Scientist: The target is a cyclophilin TM1367-like domain-containing protein from Oceanospirillaceae, possibly just one domain of it, and the binder is an antibody Fv.

Target: MNMLSVRINEQQVRLVLRNNQIARAIADIVPFKARVRRWGDTLMFDCPLPVIPQTNIGETELSPGDVAFWSDGSSIIMGFGPTPLSSGREIRLAHPSTVWADALDDLAAFADIRTGCEVEVDLETDLKHSPVKTASGQ

Starting design: VH: EVQLLESGGGLVQPGGSLRLSCAASGLDDDYYLMTWVRQAPGKGLEWVSGIFISSGNIYYADSVKGRFTISRDNSKNTLYLQMNSLRAEDTAVYYCAKGDPFLLPLDYWGQGTLVTVSS VL: DIQMTQSPSSLSASVGDRVTITCRSSQGIGEVVAWYQQKPEKAPQSLIYAANKLQSGVPSRFSGSGSGTDFTLTISNLQPEDFATYYCQQTFYVRTTFGGGTKVEIK

Modelled complex:
Amino acid sequence: MNMLSVRINEQQVRLVLRNNQIARAIADIVPFKARVRRWGDTLMFDCPLPVIPQTNIGETELSPGDVAFWSDGSSIIMGFGPTPLSSGREIRLAHPSTVWADALDDLAAFADIRTGCEVEVDLETDLKHSPVKTASGQ
Amino acid sequence: EVQLLESGGGLVQPGGSLRLSCAASGLDDDYYLMTWVRQAPGKGLEWVSGIFISSGNIYYADSVKGRFTISRDNSKNTLYLQMNSLRAEDTAVYYCAKGDPFLLPLDYWGQGTLVTVSS
Amino acid sequence: DIQMTQSPSSLSASVGDRVTITCRSSQGIGEVVAWYQQKPEKAPQSLIYAANKLQSGVPSRFSGSGSGTDFTLTISNLQPEDFATYYCQQTFYVRTTFGGGTKVEIK
Repeated sequence: MNMLSVRINEQQVRLVLRNNQIARAIADIVPFKARVRRWGDTLMFDCPLPVIPQTNIGETELSPGDVAFWSDGSSIIMGFGPTPLSSGREIRLAHPSTVWADALDDLAAFADIRTGCEVEVDLETDLKHSPVKTASGQ
Repeated sequence: EVQLLESGGGLVQPGGSLRLSCAASGLDDDYYLMTWVRQAPGKGLEWVSGIFISSGNIYYADSVKGRFTISRDNSKNTLYLQMNSLRAEDTAVYYCAKGDPFLLPLDYWGQGTLVTVSS
Repeated sequence: DIQMTQSPSSLSASVGDRVTITCRSSQGIGEVVAWYQQKPEKAPQSLIYAANKLQSGVPSRFSGSGSGTDFTLTISNLQPEDFATYYCQQTFYVRTTFGGGTKVEIK
């Protein structure tokens, strides 16, 4: 099972990789750091892959928990609400992007992150994060 | 305020080379798209090349791929276009332009520099 | 690459007229279209982004509309300073393309 962690300031979100070429390419370059750019309720940051895999037509609207890659911009996109292109509550993207991972944790943990914050993407190891049951209301 | 100034245009023979520069000022960060757009005399706008400054990712129009190289010097906030194997159809005014990183419209343009490829 | 077909290639109109310029993309591009004005001997200037949003400082007589493949720039109450060539541009991909241009002549 391949998981990554995304950490910004004191917030951390775990990602489960989908079975596709973009996910494998990103996993091959971790760990890396970048600076986030906020665009509505999305965060975008550089993930400059040395070779961008050929992909199918991507998505221009994300579902909650989708983590996408915008090939033209070589950028990872994480959305948790509307963008300046949205007409309602949908997560509308400007450019076709490939969903490559699913967030295990709520991406709204990043709701207060502003442009310029440093992001770190790294492997998520089982030795560091044993699951425990928690009470509701956490 | 963002300001862009192209230089390096001139007269060159077919098969020759020329390097254009675009000096940029007023930039707040490194998260933007820089592009070269050309306009042949009496013709429309044609995108030539682009670079995302933060990632260094580079894109070319098919008409120039393999002949032109876009590059930058971060210490000088300067964008370059190295043009090799020039042809008559490369004759144009060359603009550098800065694009919004999200929607990619070209919000800031230089005044252009003329390149003439003629025997 | 996406082709942007712009029409008409030129038009003549009087001050006060309402003119319409159209642009059609060869595939769906949502709302990710920009419009530019270019006066003779000058660089283009951004007018509209995201199909219908005015750039800062652009007069309200300019408006844009459209989604998918069909896009329109409208100039209401045409003014003498609106003599220029207008270009649409798809920015859906970084390999952007421009329409062929529309020259607006004021009579």

Where is the site?

Colleague: It spans strand residues such as R37, W39, M44, D46 and W70, a helical turn at S71 to G73, and loops bearing T60, L85, R92 and A94 to P96. Numbering is sequential along each chain, and residues without a chain label are the target's. All structures and effects come from comparing computed models, not from measurement.

Scientist: Light-chain V32 rests against A94. Does the light-chain V32T mutant lose or gain affinity?

Colleague: It loses a great deal of predicted affinity. Threonine still reaches A94, so the likely cost is a hydroxyl where a nonpolar methyl sat.

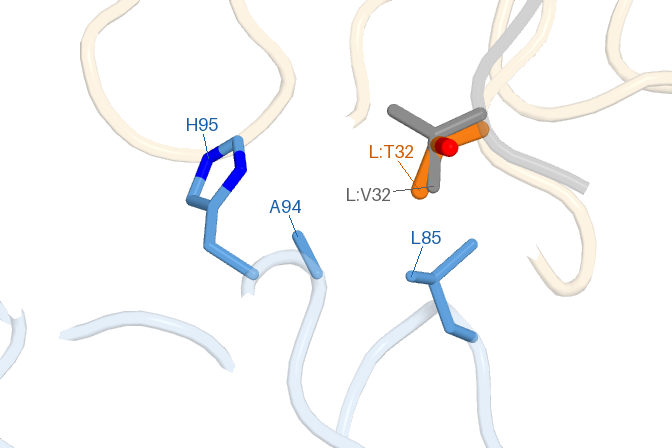
Light-chain V32T is shown near L85, A94 and H95, with the old side chain gray, the new one orange and target residues blue. Dashes in these pictures mark polar contacts in a single prediction; only those that persist from model to model count as bonds in the text.

Scientist: Heavy-chain S55 only grazes D46, P48 and G73. Is binding better after heavy-chain S55A, or not?

Colleague: Better, the prediction says, and this becomes the parent. Alanine brushes D46, G73 and S74. Heavy-chain N57 gains a hydrogen bond to the D72 backbone, while heavy-chain D29 loses its salt bridge with R37. The loop may settle differently, since alanine's own contacts explain little.

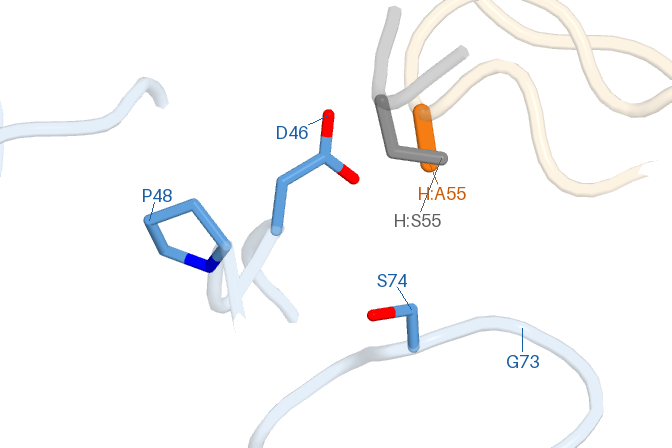
Heavy-chain S55A is shown with D46, P48, G73 and S74.

Scientist: Heavy-chain Y31 lies against R37 and hydrogen-bonds to it, and light-chain G30 skims R92. Do heavy-chain Y31W and light-chain G30N together weaken or strengthen the grip?

Colleague: They strengthen the modelled grip, and both join the parent. Tryptophan still lies against R37, without the hydrogen bond, and asparagine hydrogen-bonds to T60. A broader ring beside arginine and a new polar contact could each help, but their effects can't be separated.

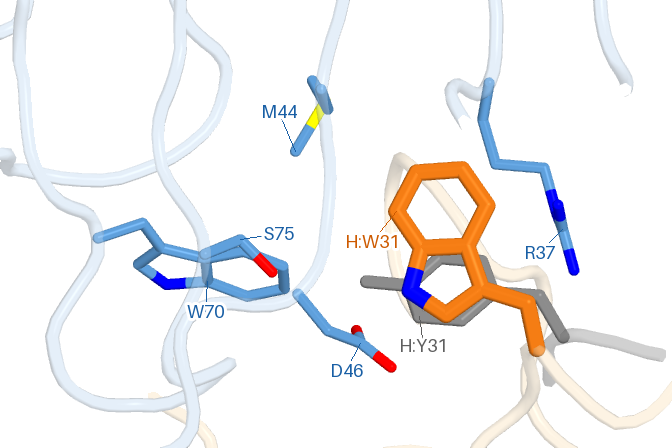
Heavy-chain Y31W is shown with R37, M44, D46 and W70.

Scientist: Light-chain F92 sits against T60 and P96, with its backbone hydrogen-bonded to H95. What is the expected affinity change for light-chain F92D?

Colleague: A large predicted decrease. The backbone bond survives, but the packing goes. Light-chain N30 switches its hydrogen bond from T60 to the A94 backbone, and heavy-chain D29 regains its bridge to R37. A small, charged side chain probably can't replace a ring against proline.

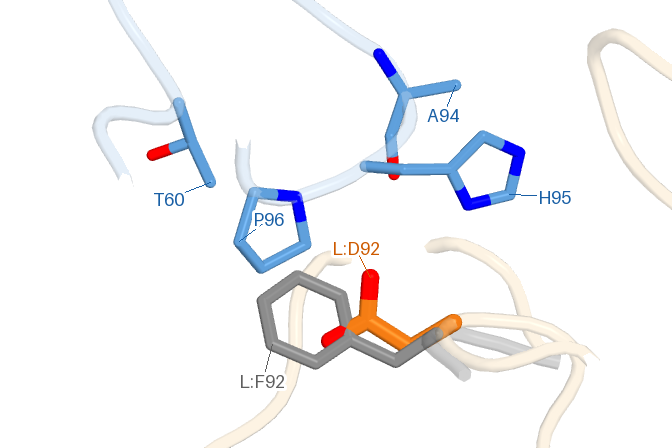
Light-chain F92D is shown with T60, A94, H95 and P96.

Scientist: Heavy-chain A55 lightly touches D46, G73 and S74. Does heavy-chain A55H lose or gain affinity against the parent?

Colleague: Neither, as computed, so alanine stays. Histidine presses on D46, P48 and S74 and hydrogen-bonds to the G73 backbone, and light-chain E31 picks up L85. Stripping water from these polar groups may cancel the benefit.

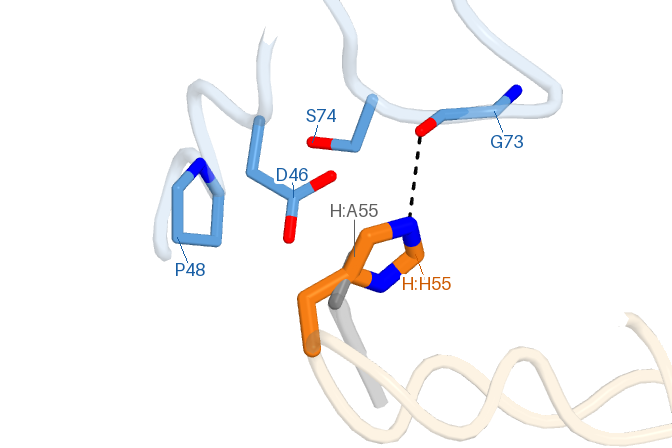
Heavy-chain A55H is shown with D46, P48, G73 and S74.

Scientist: Heavy-chain Y59 leans on D72 and hydrogen-bonds to its backbone, while light-chain V32 meets A94. Is binding better after heavy-chain Y59L with light-chain V32I?

Colleague: Predicted binding is about unchanged, and neither is kept. Leucine hardly reaches D72, isoleucine holds on to A94, and light-chain E31 meets L85. Both may be tolerated, or one may offset the other.

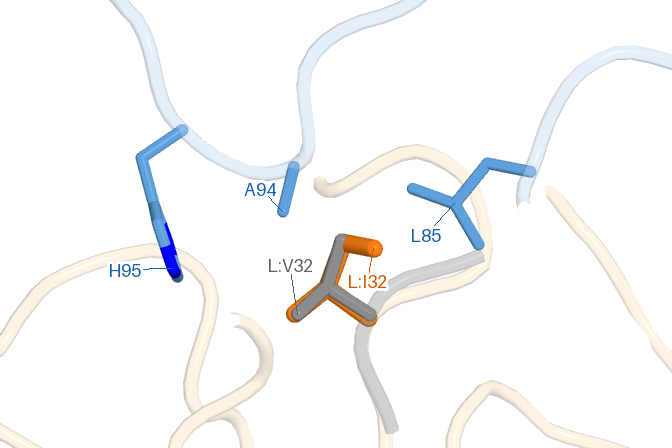
Light-chain V32I is shown with L85, A94 and H95.

Scientist: Heavy-chain S54 hydrogen-bonds to D46, and heavy-chain Y59 has that hold on D72. Do heavy-chain S54H and Y59I weaken or strengthen the grip?

Colleague: They weaken it in the model. Histidine rests on D46 and isoleucine scarcely touches D72, though light-chain E31 again reaches L85. The lost hydrogen bonds are a plausible cause, but neither mutation can be blamed alone.

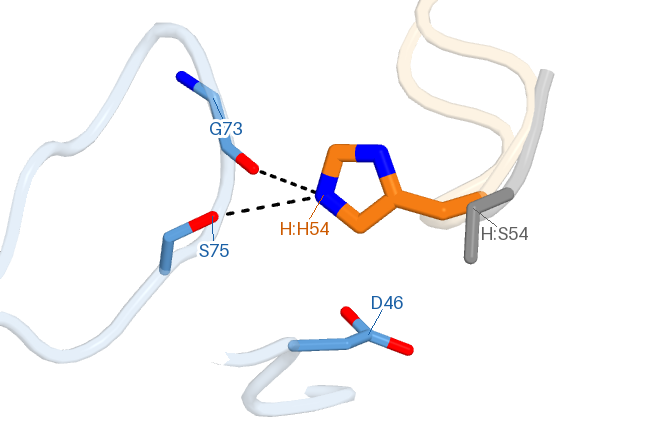
Heavy-chain S54H is shown with D46, G73 and S75.

Scientist: Heavy-chain F102 nestles against R37, W39 and M44, and its backbone hydrogen-bonds to H95. What affinity change is expected for heavy-chain F102S?

Colleague: A decrease is expected. Serine keeps W39 and the backbone bond but loses R37 and M44, probably leaving the ring's space underfilled.

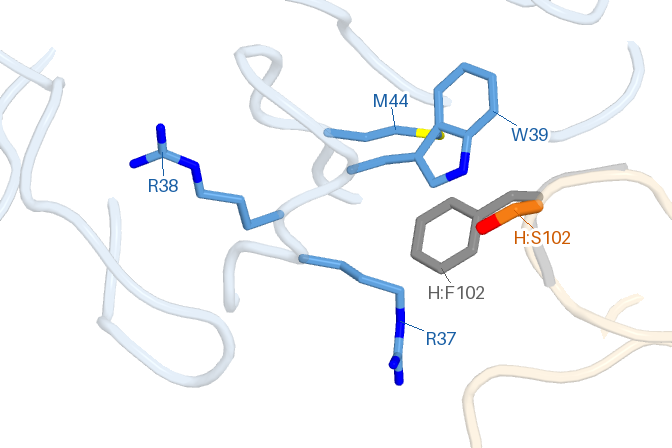
Heavy-chain F102S is shown with R37, R38, W39 and M44.

Scientist: Light-chain V94 contacts D72 and hydrogen-bonds to it through its own backbone. Does light-chain V94E lose or gain affinity?

Colleague: It is predicted to lose heavily. Both contacts persist, so they don't explain the drop. Repulsion between glutamate and the negatively charged D72 is a reasonable inference.

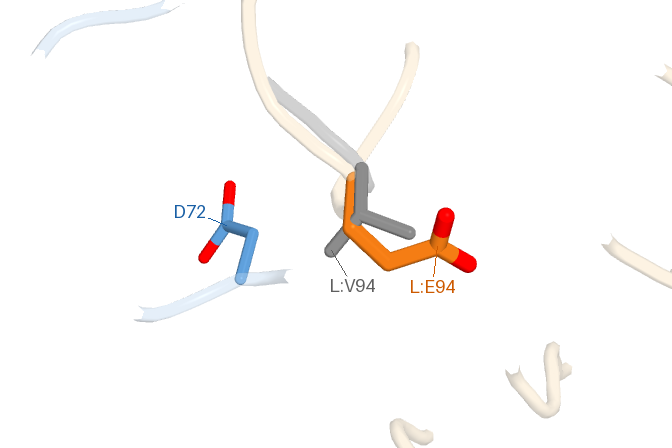
Light-chain V94E is shown with D72.

Scientist: Heavy-chain L103 lies against W39 and L85. Is binding better after heavy-chain L103Y, or not?

Colleague: Not better; modelled binding is about the same, so leucine stays. Tyrosine keeps W39 but gives up L85, which light-chain E31 now contacts, perhaps compensating.

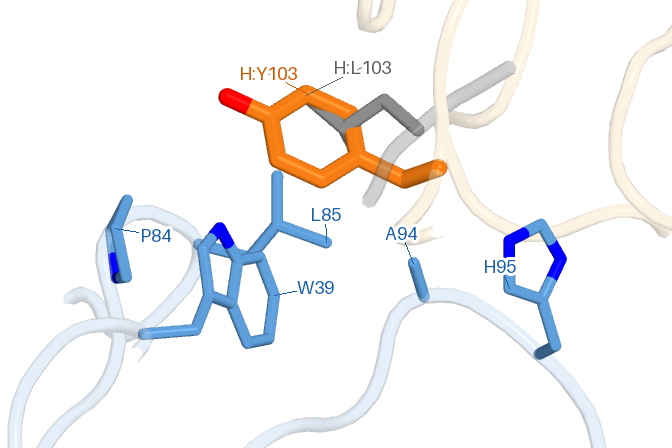
Heavy-chain L103Y is shown with W39, P84 and L85.

Scientist: Back to heavy-chain F102, on R37, W39 and M44. Does heavy-chain F102W weaken or strengthen the grip?

Colleague: It weakens the predicted grip. Tryptophan touches W39, M44, W70, I77 and H95 and keeps the backbone bond, but leaves R37. Serine loses R37 too, so that contact, or phenylalanine's particular fit, may matter more than added bulk.

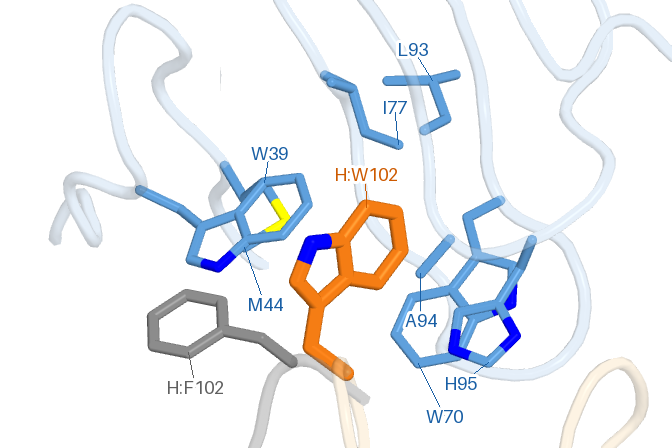
Heavy-chain F102W is shown with W39, M44, W70, I77 and H95.

Scientist: Heavy-chain A55 still just brushes D46, G73 and S74. What is the expected affinity change for heavy-chain A55T?

Colleague: None to speak of is predicted, and the parent stands. Threonine settles against D46, but as with histidine, closer contact here seems to add little.

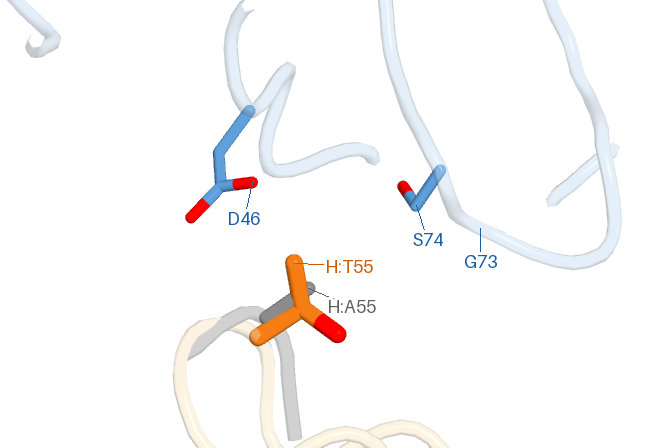
Heavy-chain A55T is shown with D46, G73 and S74.

Scientist: Heavy-chain P101 makes glancing contact with W70. Does the heavy-chain P101F mutant lose or gain affinity?

Colleague: It gains predicted affinity and becomes the parent. Phenylalanine fits against M44 and W70, probably covering nonpolar surface that proline can't reach.

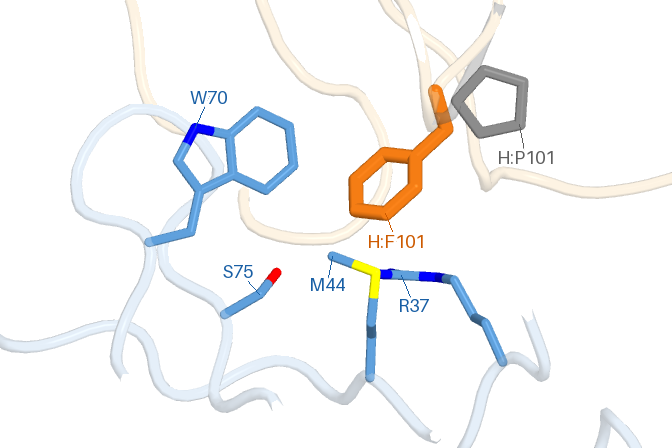
Heavy-chain P101F is shown with R37, M44, W70 and S75.

Scientist: Heavy-chain F52 lies across W70, D72 and G73. Is binding better after heavy-chain F52Y?

Colleague: No, it's predicted to be worse. Tyrosine touches the same residues, so the contacts offer no explanation. Its hydroxyl may be poorly accommodated.

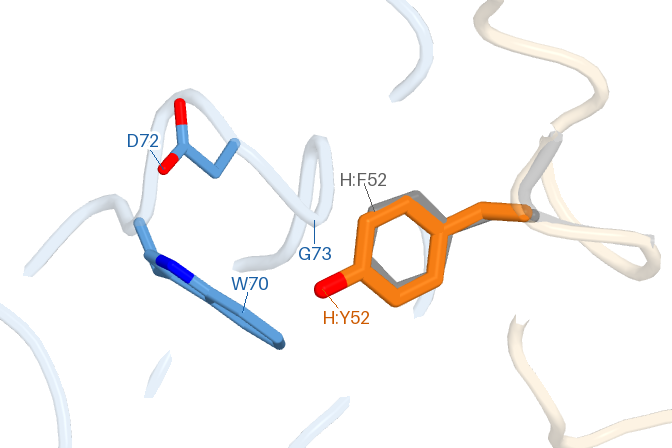
Heavy-chain F52Y is shown with W70, D72 and G73.

Scientist: And does heavy-chain F52S, replacing that same ring on W70, D72 and G73, weaken or strengthen the grip?

Colleague: It greatly weakens the computed grip. Serine makes no lasting target contact. Heavy-chain N57 and Y59 lose hydrogen bonds to the backbones of D72 and S71 respectively, and heavy-chain W31 trades T115 for V36. The ring probably both covers the target and steadies its neighbors.

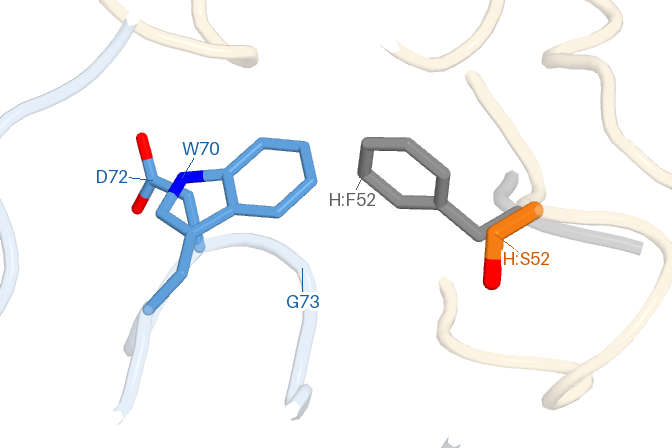
Heavy-chain F52S is shown with W70, D72 and G73.

Scientist: Which design comes out best overall?

Colleague: The one carrying heavy-chain Y31W, S55A and P101F with light-chain G30N. Its predicted binding is far better than the starting design's, and its interface is modelled with confidence.

Final design: VH: EVQLLESGGGLVQPGGSLRLSCAASGLDDDWYLMTWVRQAPGKGLEWVSGIFISAGNIYYADSVKGRFTISRDNSKNTLYLQMNSLRAEDTAVYYCAKGDFFLLPLDYWGQGTLVTVSS VL: DIQMTQSPSSLSASVGDRVTITCRSSQGINEVVAWYQQKPEKAPQSLIYAANKLQSGVPSRFSGSGSGTDFTLTISNLQPEDFATYYCQQTFYVRTTFGGGTKVEIK

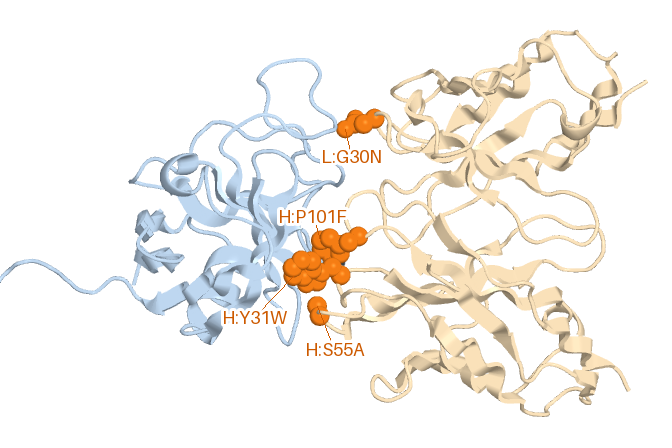
The whole final complex is shown with the target pale blue, the binder pale orange and the side chains that differ from the start as orange spheres.

Scientist: So what does this target want from a binder?

Colleague: The predictions favor well-fitted aromatic rings: heavy-chain F52 on W70 and the helical turn, heavy-chain F101 on M44 and W70, heavy-chain F102 on R37, W39 and M44, and light-chain F92 on T60 and P96. They also favor nonpolar side chains at light-chain 32, against A94, and valine over glutamate at light-chain 94. Heavy-chain W31 and light-chain N30 are supported only as a pair.

Polar contacts accompany this packing. The binder's backbone hydrogen-bonds to H95 and D72, heavy-chain S54 bonds to D46, and heavy-chain N57 and Y59 bond to the backbone of the helical turn. Salt bridges join heavy-chain D30 to R35 and light-chain E31 to R92, though none of these contacts is tested alone. There is latitude at heavy-chain 55, where alanine, histidine and threonine fare alike, and at heavy-chain 103, which accepts leucine or tyrosine.

The predictions argue against shrinking or enlarging heavy-chain F52 or F102, putting a hydroxyl at light-chain 32, and placing an acidic side chain at light-chain 92 or 94.